# Changing a nanobody against L-rhamnose mutarotase

The target was L-rhamnose mutarotase from unclassified Flavobacteriaceae, possibly just one domain of it. The site was a mostly helical surface mixing charged and hydrophobic side chains.

Target sequence: MNEVAFKMYLKPNSIEEYKKRHDKIWPELKALLKESQIASYNIYYDPETNCLFAFQFTKGKGSQSLGENTIVKKWWRYMSDLMETNPDSSPREGNLTKVFSL

Starting nanobody: QVQLQESGGGLVQPGGSLRLSCAASGSISSIITVGWYRQAPGKQRELVAAILDGDIKVYADSVKGRFTISRDNAKNTVYLQMNSLKPEDTAVYYCTAMGDDEFPTYWGQGTQVTVSS

In silico complex, binder last:
Amino acid sequence: MNEVAFKMYLKPNSIEEYKKRHDKIWPELKALLKESQIASYNIYYDPETNCLFAFQFTKGKGSQSLGENTIVKKWWRYMSDLMETNPDSSPREGNLTKVFSL
Amino acid sequence: QVQLQESGGGLVQPGGSLRLSCAASGSISSIITVGWYRQAPGKQRELVAAILDGDIKVYADSVKGRFTISRDNAKNTVYLQMNSLKPEDTAVYYCTAMGDDEFPTYWGQGTQVTVSS
């Protein structure tokens, strides 16, 4: 299993709607994530920085490698009004460095 | 404009098998994702199976190992093979299709599947 960690950047006042949309995640997207060797996927919100922190354990390259799939492109575009994005509507990502492992 | 026509529904006993077909016609060259949803009376519509980009097949947990989705691109037809049917599989089954961001999602009219003694 590989550990994947990254951060993402919300626009102001977007966390409530972000959570609502993920509570109603599209069934095809949920199924794709389950079929893509992602064993766990958790996203945490930090209100002090307005950032999201994503953590995955995966046998593959993680969720952000799925950008060629139409349902992922549609999801990114759907979520782009809440987040800072790249030109292709994918979320802007910040790197996280692992500094300890037990 | 894409038209979807389901067939193959009916009454079947528990443990039986049924094969649903969905023929697509119209502007079908832009279809990328095809799938099946179902809705039981009084329940929310749920994904059953889909074929995504790159021939990635996905299934609801409740049907995994029993149902198989496939397609024949030469016939523009999507199939759902349903084996080991249970009463809880009773629902209207809908074929779906969608393309890229500019291609709206299409739905068939639905076909009834009833699993009953």

All structures and outcomes here came from computation, and none was measured. Numbering is sequential along each chain rather than by an antibody scheme.

One stretch of the target, P27 to E35, met the nanobody's framework and CDR2: binder Y37 hydrogen-bonded to target E28, and binder K64 formed a salt bridge with target E35. A second stretch, N69 to Y78, met all three CDRs. Each variant was built on and compared with the baseline, meaning the best design up to that point.

## V34L

Changing V34 in CDR1 to leucine was predicted to be advantageous, and this became the baseline. Neither side chain touched the target consistently, but binder I32 gained packing against target K74. The larger residue may have acted indirectly, by adjusting how the loop sat.

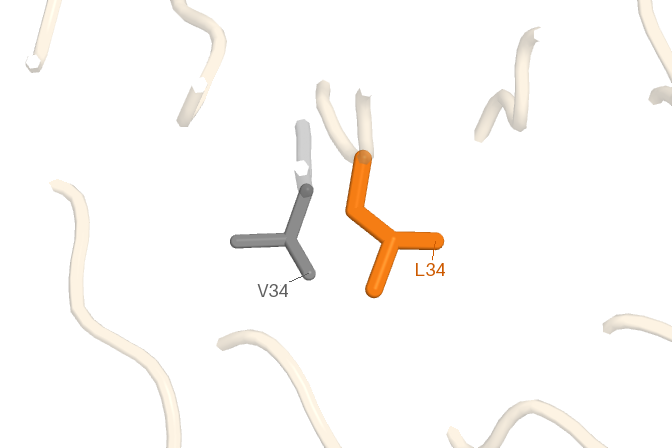
V34L, with the old side chain gray and the new one orange; target residues, blue in other close-ups, are too distant to appear. These views use one predicted model apiece and draw its polar contacts as dashes; only those that persist from model to model count as bonds in the text.

## L52G and I56V

With L52G and I56V together in CDR2, computed binding went down sharply. Binder L52 had packed against target L32, while I56 only grazed target L32 and N69. The variant could not be placed reliably. Losing the leucine's hydrophobic contact was a plausible cause, though the changes were not separated.

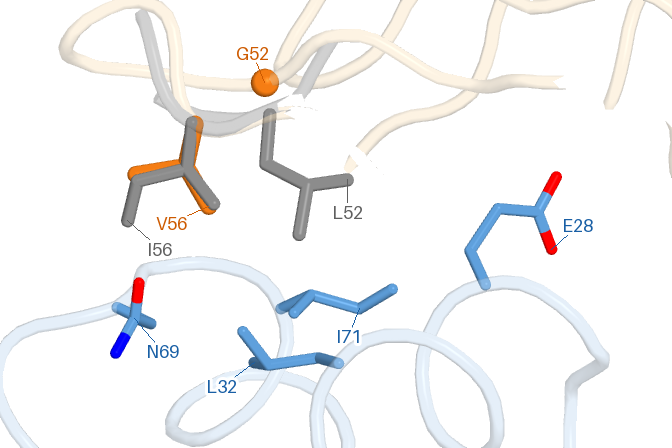
L52G and I56V laid onto the earlier pose, near target E28, L32, N69 and I71.

## T33E

T33E in CDR1 was predicted to be severely damaging. The threonine had made marginal contact with target E28 and I71, and the glutamate gave no dependable pose. A negative charge probably fitted poorly between another carboxylate and a hydrophobic side chain.

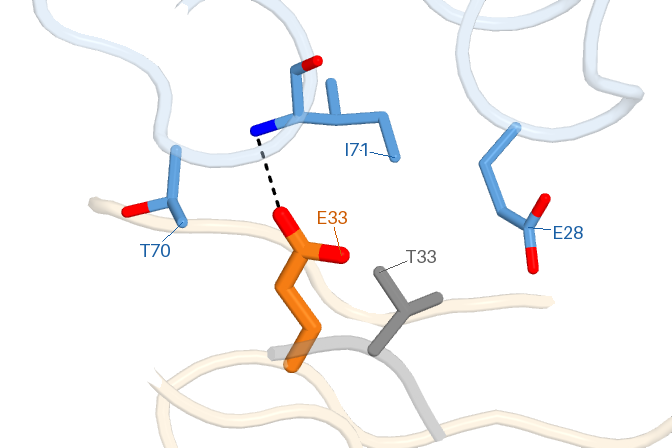
T33E beside target E28, T70 and I71.

## V58A and E102Y

Pairing V58A in CDR2 with E102Y in CDR3 was predicted to diminish binding greatly. The valine had rested against target A31 and E35, and the glutamate had brushed target K74. No trustworthy pose emerged, which could have reflected lost packing, lost negative charge near the lysine, or both.

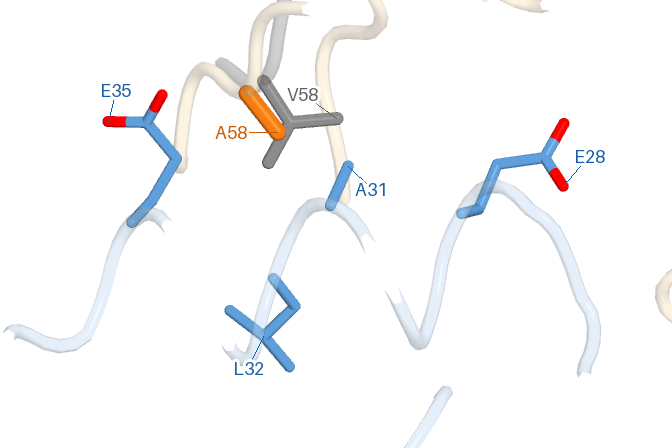
V58A with target E28, A31, L32 and E35.

## L52F and M98Y

Computed binding fell steeply with L52F and M98Y. Binder L52 had contacted target L32, and M98 in CDR3 had fitted against target W26, I71 and K74. The variant's placement was uncertain. Rigid rings may have been too bulky where aliphatic chains had fitted, but neither change could be blamed alone.

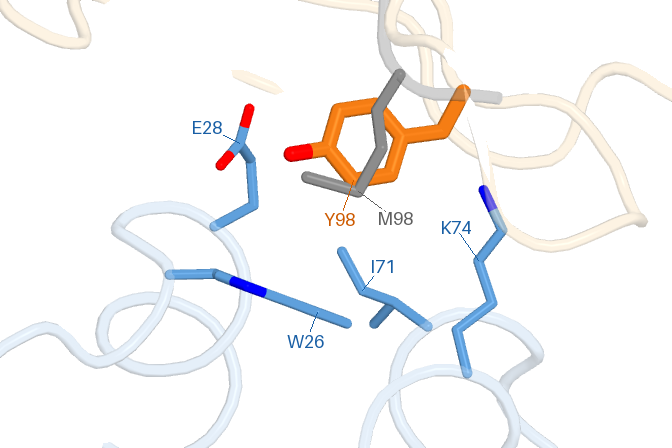
M98Y among target W26, E28, I71 and K74.

## L52H

On its own, L52H was predicted to be highly damaging. The nanobody took a different pose, in which the histidine packed against target W26 and hydrogen-bonded to target E28, replacing the leucine's contact with target L32. A new hydrogen bond apparently did not make up for leaving the original arrangement.

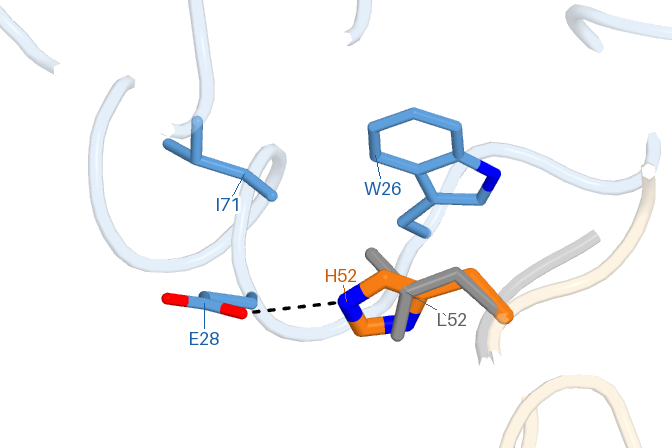
L52H near target W26, E28 and I71, with the old binder laid onto the new pose.

## T33V and D100F

T33V with D100F was predicted to boost binding, and both joined V34L in the baseline. Binder V33 packed against target E28 and I71, which threonine had hardly reached. In CDR3, D100 had only skimmed target K74, whereas F100 lay against target K73, K74 and R77 and made backbone hydrogen bonds to K74 and R77. Binder E102 also gained a backbone hydrogen bond to target K74, and binder F103 gained packing on target Y78.

Valine replaced a hydroxyl with a methyl, which likely suited the neighbouring isoleucine. The phenyl ring probably benefited from the long hydrocarbon stems of lysine and arginine. How the credit was divided remained unknown.

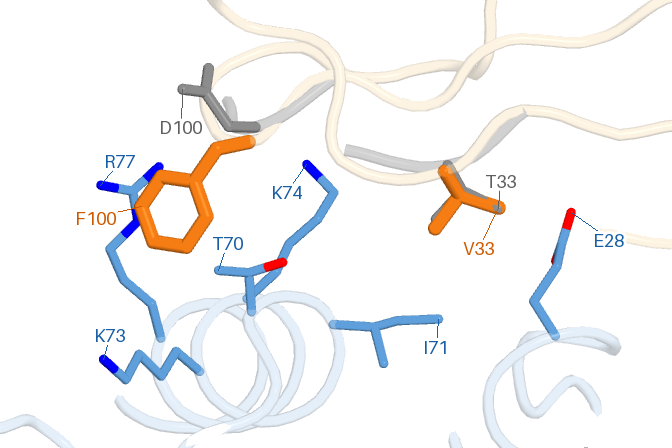
T33V and D100F with target E28, T70, I71, K73, K74 and R77.

## L52N

Against this new baseline, L52N sent computed binding far down. The leucine had still packed against target L32, and asparagine left the pose unresolved. Since the two are similar in size, this suggested that hydrophobic character mattered here.

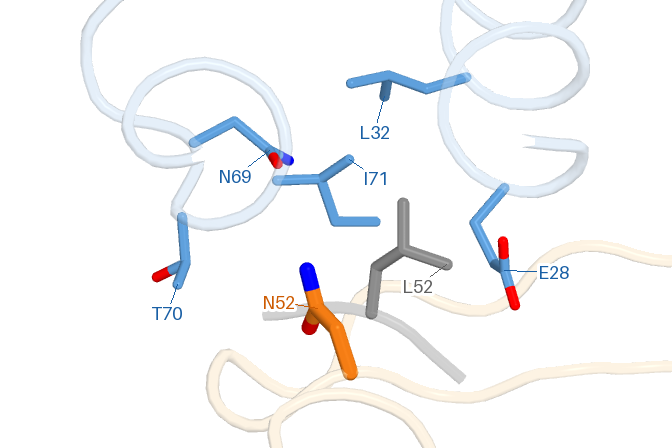
L52N near target E28, L32, N69, T70 and I71.

## F103P

F103P in CDR3 was predicted to be tolerated, with no clear gain, so the baseline stayed. The phenylalanine had touched target W26, K74 and Y78, while proline kept no stable contact. The contacts did not explain why that loss cost so little.

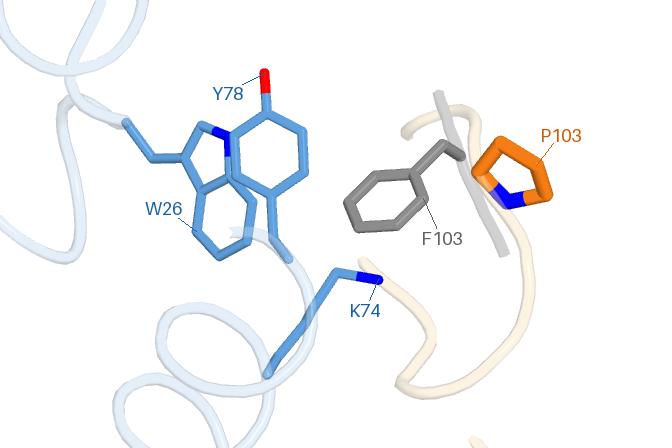
F103P opposite target W26, K74 and Y78.

## F100R and D101G

The variant carrying F100R and D101G was predicted to diminish binding severely. Binder F100 had covered target K73, K74 and R77, and binder D101 had formed a salt bridge with that arginine. No reliable pose remained. Adding a positive charge while removing a negative one probably made the loop a poor match for this basic patch.

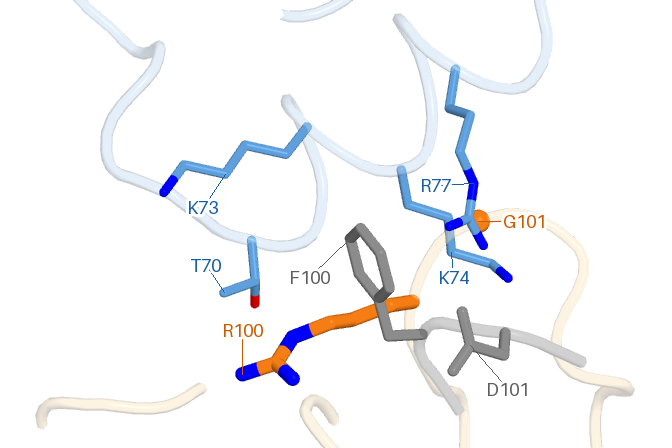
F100R and D101G laid onto the earlier pose, by target T70, K73, K74 and R77.

## M98L and F100L

Computed binding dropped a long way with M98L and F100L. Binder L98 preserved the packing on target I71 and K74, but L100 lost the ring's packing and kept only the backbone hydrogen bond to target K74. Elsewhere, binder I32 lost target I71, binder V33 lost target E28, and the D101 salt bridge to target R77 disappeared. Hydrophobicity alone seemed insufficient, with shape mattering at one or both positions.

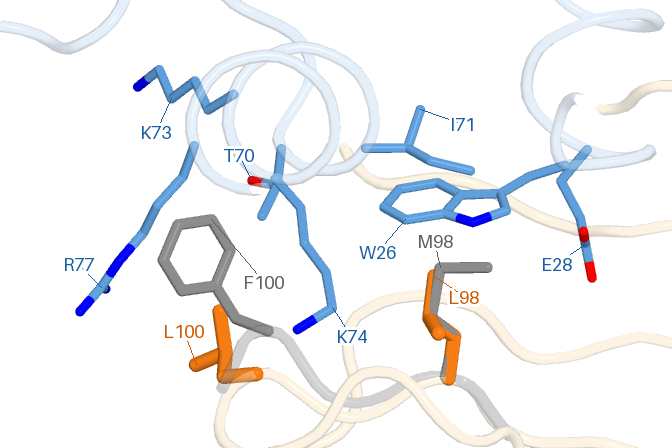
M98L and F100L with target residues including I71, K73, K74 and R77.

## I32Y and L52Y

Introducing I32Y and L52Y together was predicted to be very damaging. Binder I32 had nestled against target T70, I71 and K74, and binder L52 against target L32. The variant had no well-defined placement, perhaps because one or both tyrosines were too large.

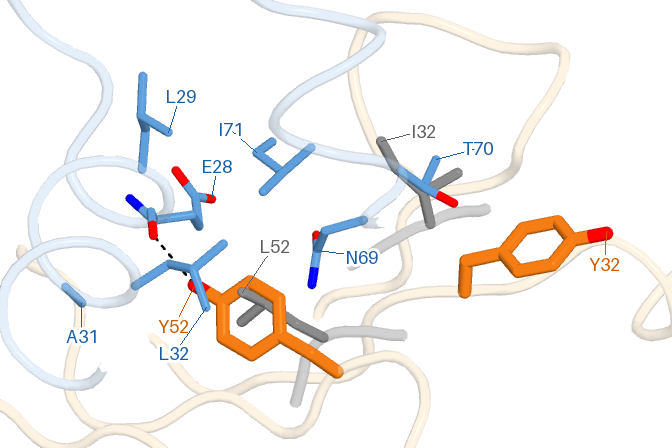
Binder changes I32Y and L52Y near target residues including L32, T70 and I71.

## V58Q

V58Q was predicted to diminish binding by a wide margin. Valine had packed against target A31 and E35, and the longer, polar glutamine yielded no credible pose. Along with the earlier variant containing V58A, this pointed to a preference for a compact, branched hydrophobic residue.

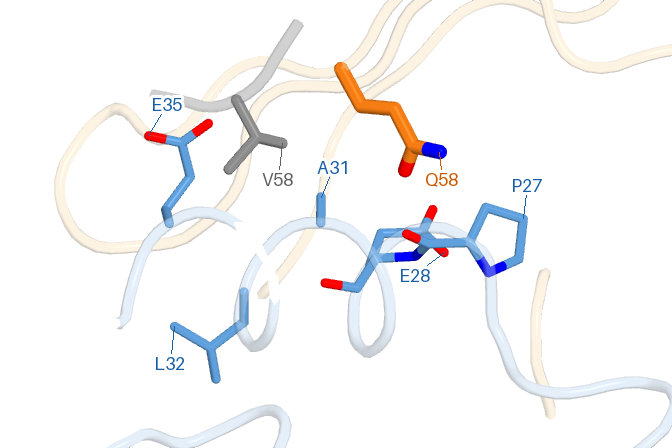
V58Q facing target P27, E28, A31, L32 and E35.

## T96M and D101G

Computed binding went down heavily when T96M and D101G were combined in CDR3. Binder M96 packed against target E28, which threonine had scarcely touched, but binder V33 lost its own contact there. Binder G101 gave up the salt bridge to target R77, and binder F100 lost its backbone hydrogen bonds to target K74 and R77. Methionine may have crowded the valine, or glycine may have loosened the loop.

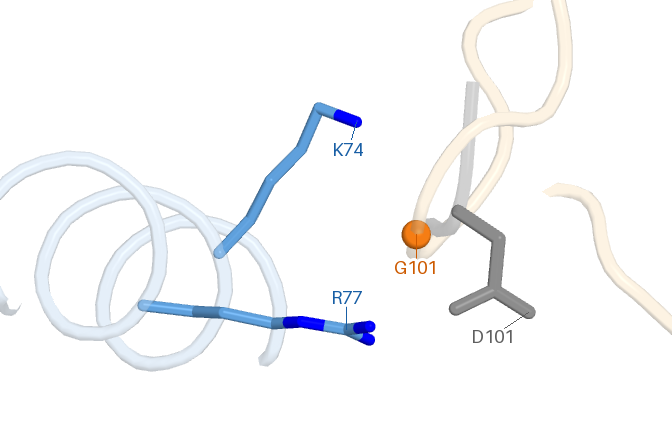
D101G beside target K74 and R77.

## G99N

G99N in CDR3 left computed binding about level and was not kept. The backbone hydrogen bond to target K74 survived, although binder D101 lost its salt bridge to target R77. Position 99 appeared to have room for a side chain.

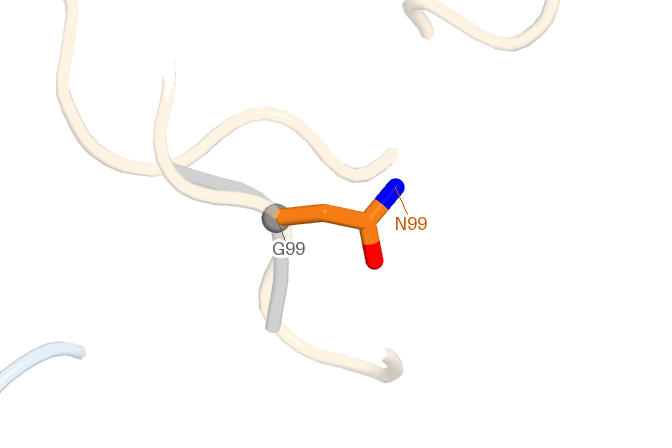
G99N, with no target residue near enough to be drawn.

## D101W

D101W was predicted to be tolerated, without displacing the baseline. Tryptophan packed against target R77 in place of the salt bridge, and binder F100 lost its backbone hydrogen bond to target K74. Aromatic rings can sit favorably against arginine, so this may have offered compensation that glycine could not.

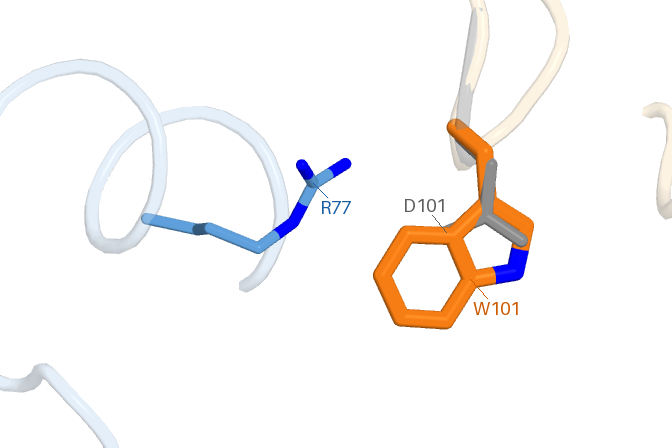
D101W next to target R77.

## F103W

Computed binding barely moved with F103W, and the baseline kept its phenylalanine. Both rings packed against target W26, K74 and Y78. With proline also tolerated, this position seemed to contribute little despite its contacts.

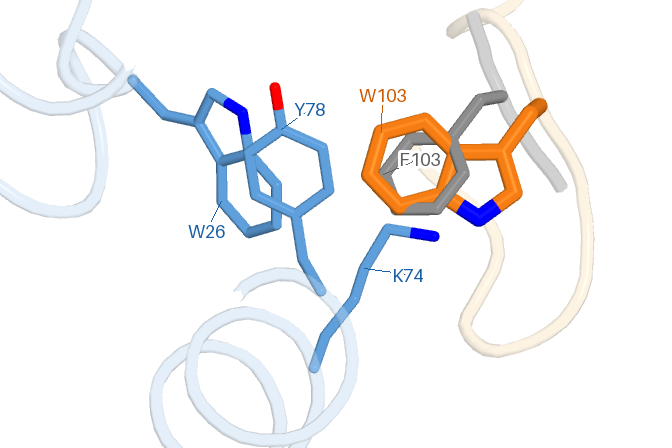
F103W with target W26, K74 and Y78.

## G99D

G99D was predicted to be advantageous and was carried forward. Like glycine, aspartate made a backbone hydrogen bond to target K74, so direct contacts did not account for the gain. Because the similarly shaped but neutral asparagine had made no clear difference, longer-range attraction to the target's basic patch was a reasonable inference.

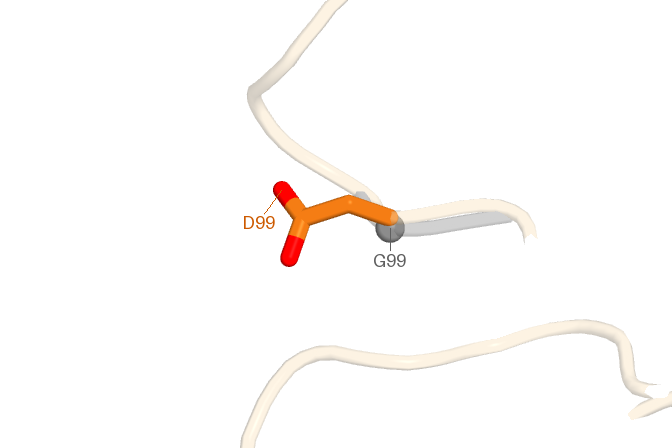
G99D, with no target residue within drawing distance.

## V34L, T33V, D100F and G99D together

The best design overall carried these four changes. Its computed binding was far above that of the starting nanobody, and its interface was predicted with confidence.

Final nanobody: QVQLQESGGGLVQPGGSLRLSCAASGSISSIIVLGWYRQAPGKQRELVAAILDGDIKVYADSVKGRFTISRDNAKNTVYLQMNSLKPEDTAVYYCTAMDFDEFPTYWGQGTQVTVSS

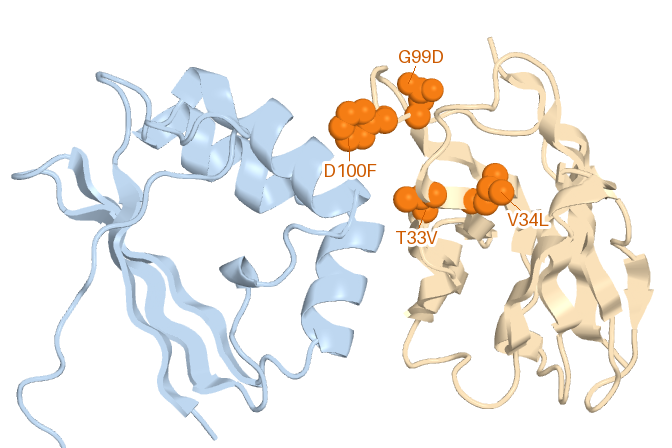
The final complex, with the target pale blue, the binder pale orange and the side chains changed from the start as orange spheres.

## What the predictions favored against this target

At the target's K73, K74 and R77 patch, the predictions favored hydrophobic packing with negative charge nearby. Binder I32, M98 and the aromatic F100 supplied the packing, while the backbones of D99, F100 and E102 hydrogen-bonded to target K74. Binder position 101 could meet target R77 with either aspartate or tryptophan, and position 103 was permissive.

Along the target's P27 to E35 stretch, they favored modest aliphatic side chains: binder V33 on target E28, binder L52 on target L32, and binder V58 on target A31 and E35. Binder L34 seemed to help indirectly. Binder Y37, L47, D53 and K64 also made contacts but were never varied.

The predictions argued against glutamate at binder position 33, glutamine at 58, and replacing L52, since every variant without that leucine fared much worse. Tyrosine at 32, alanine at 58, leucine or tyrosine at 98, arginine or leucine at 100, and glycine at 101 also looked worth avoiding, though each was tested only alongside another change.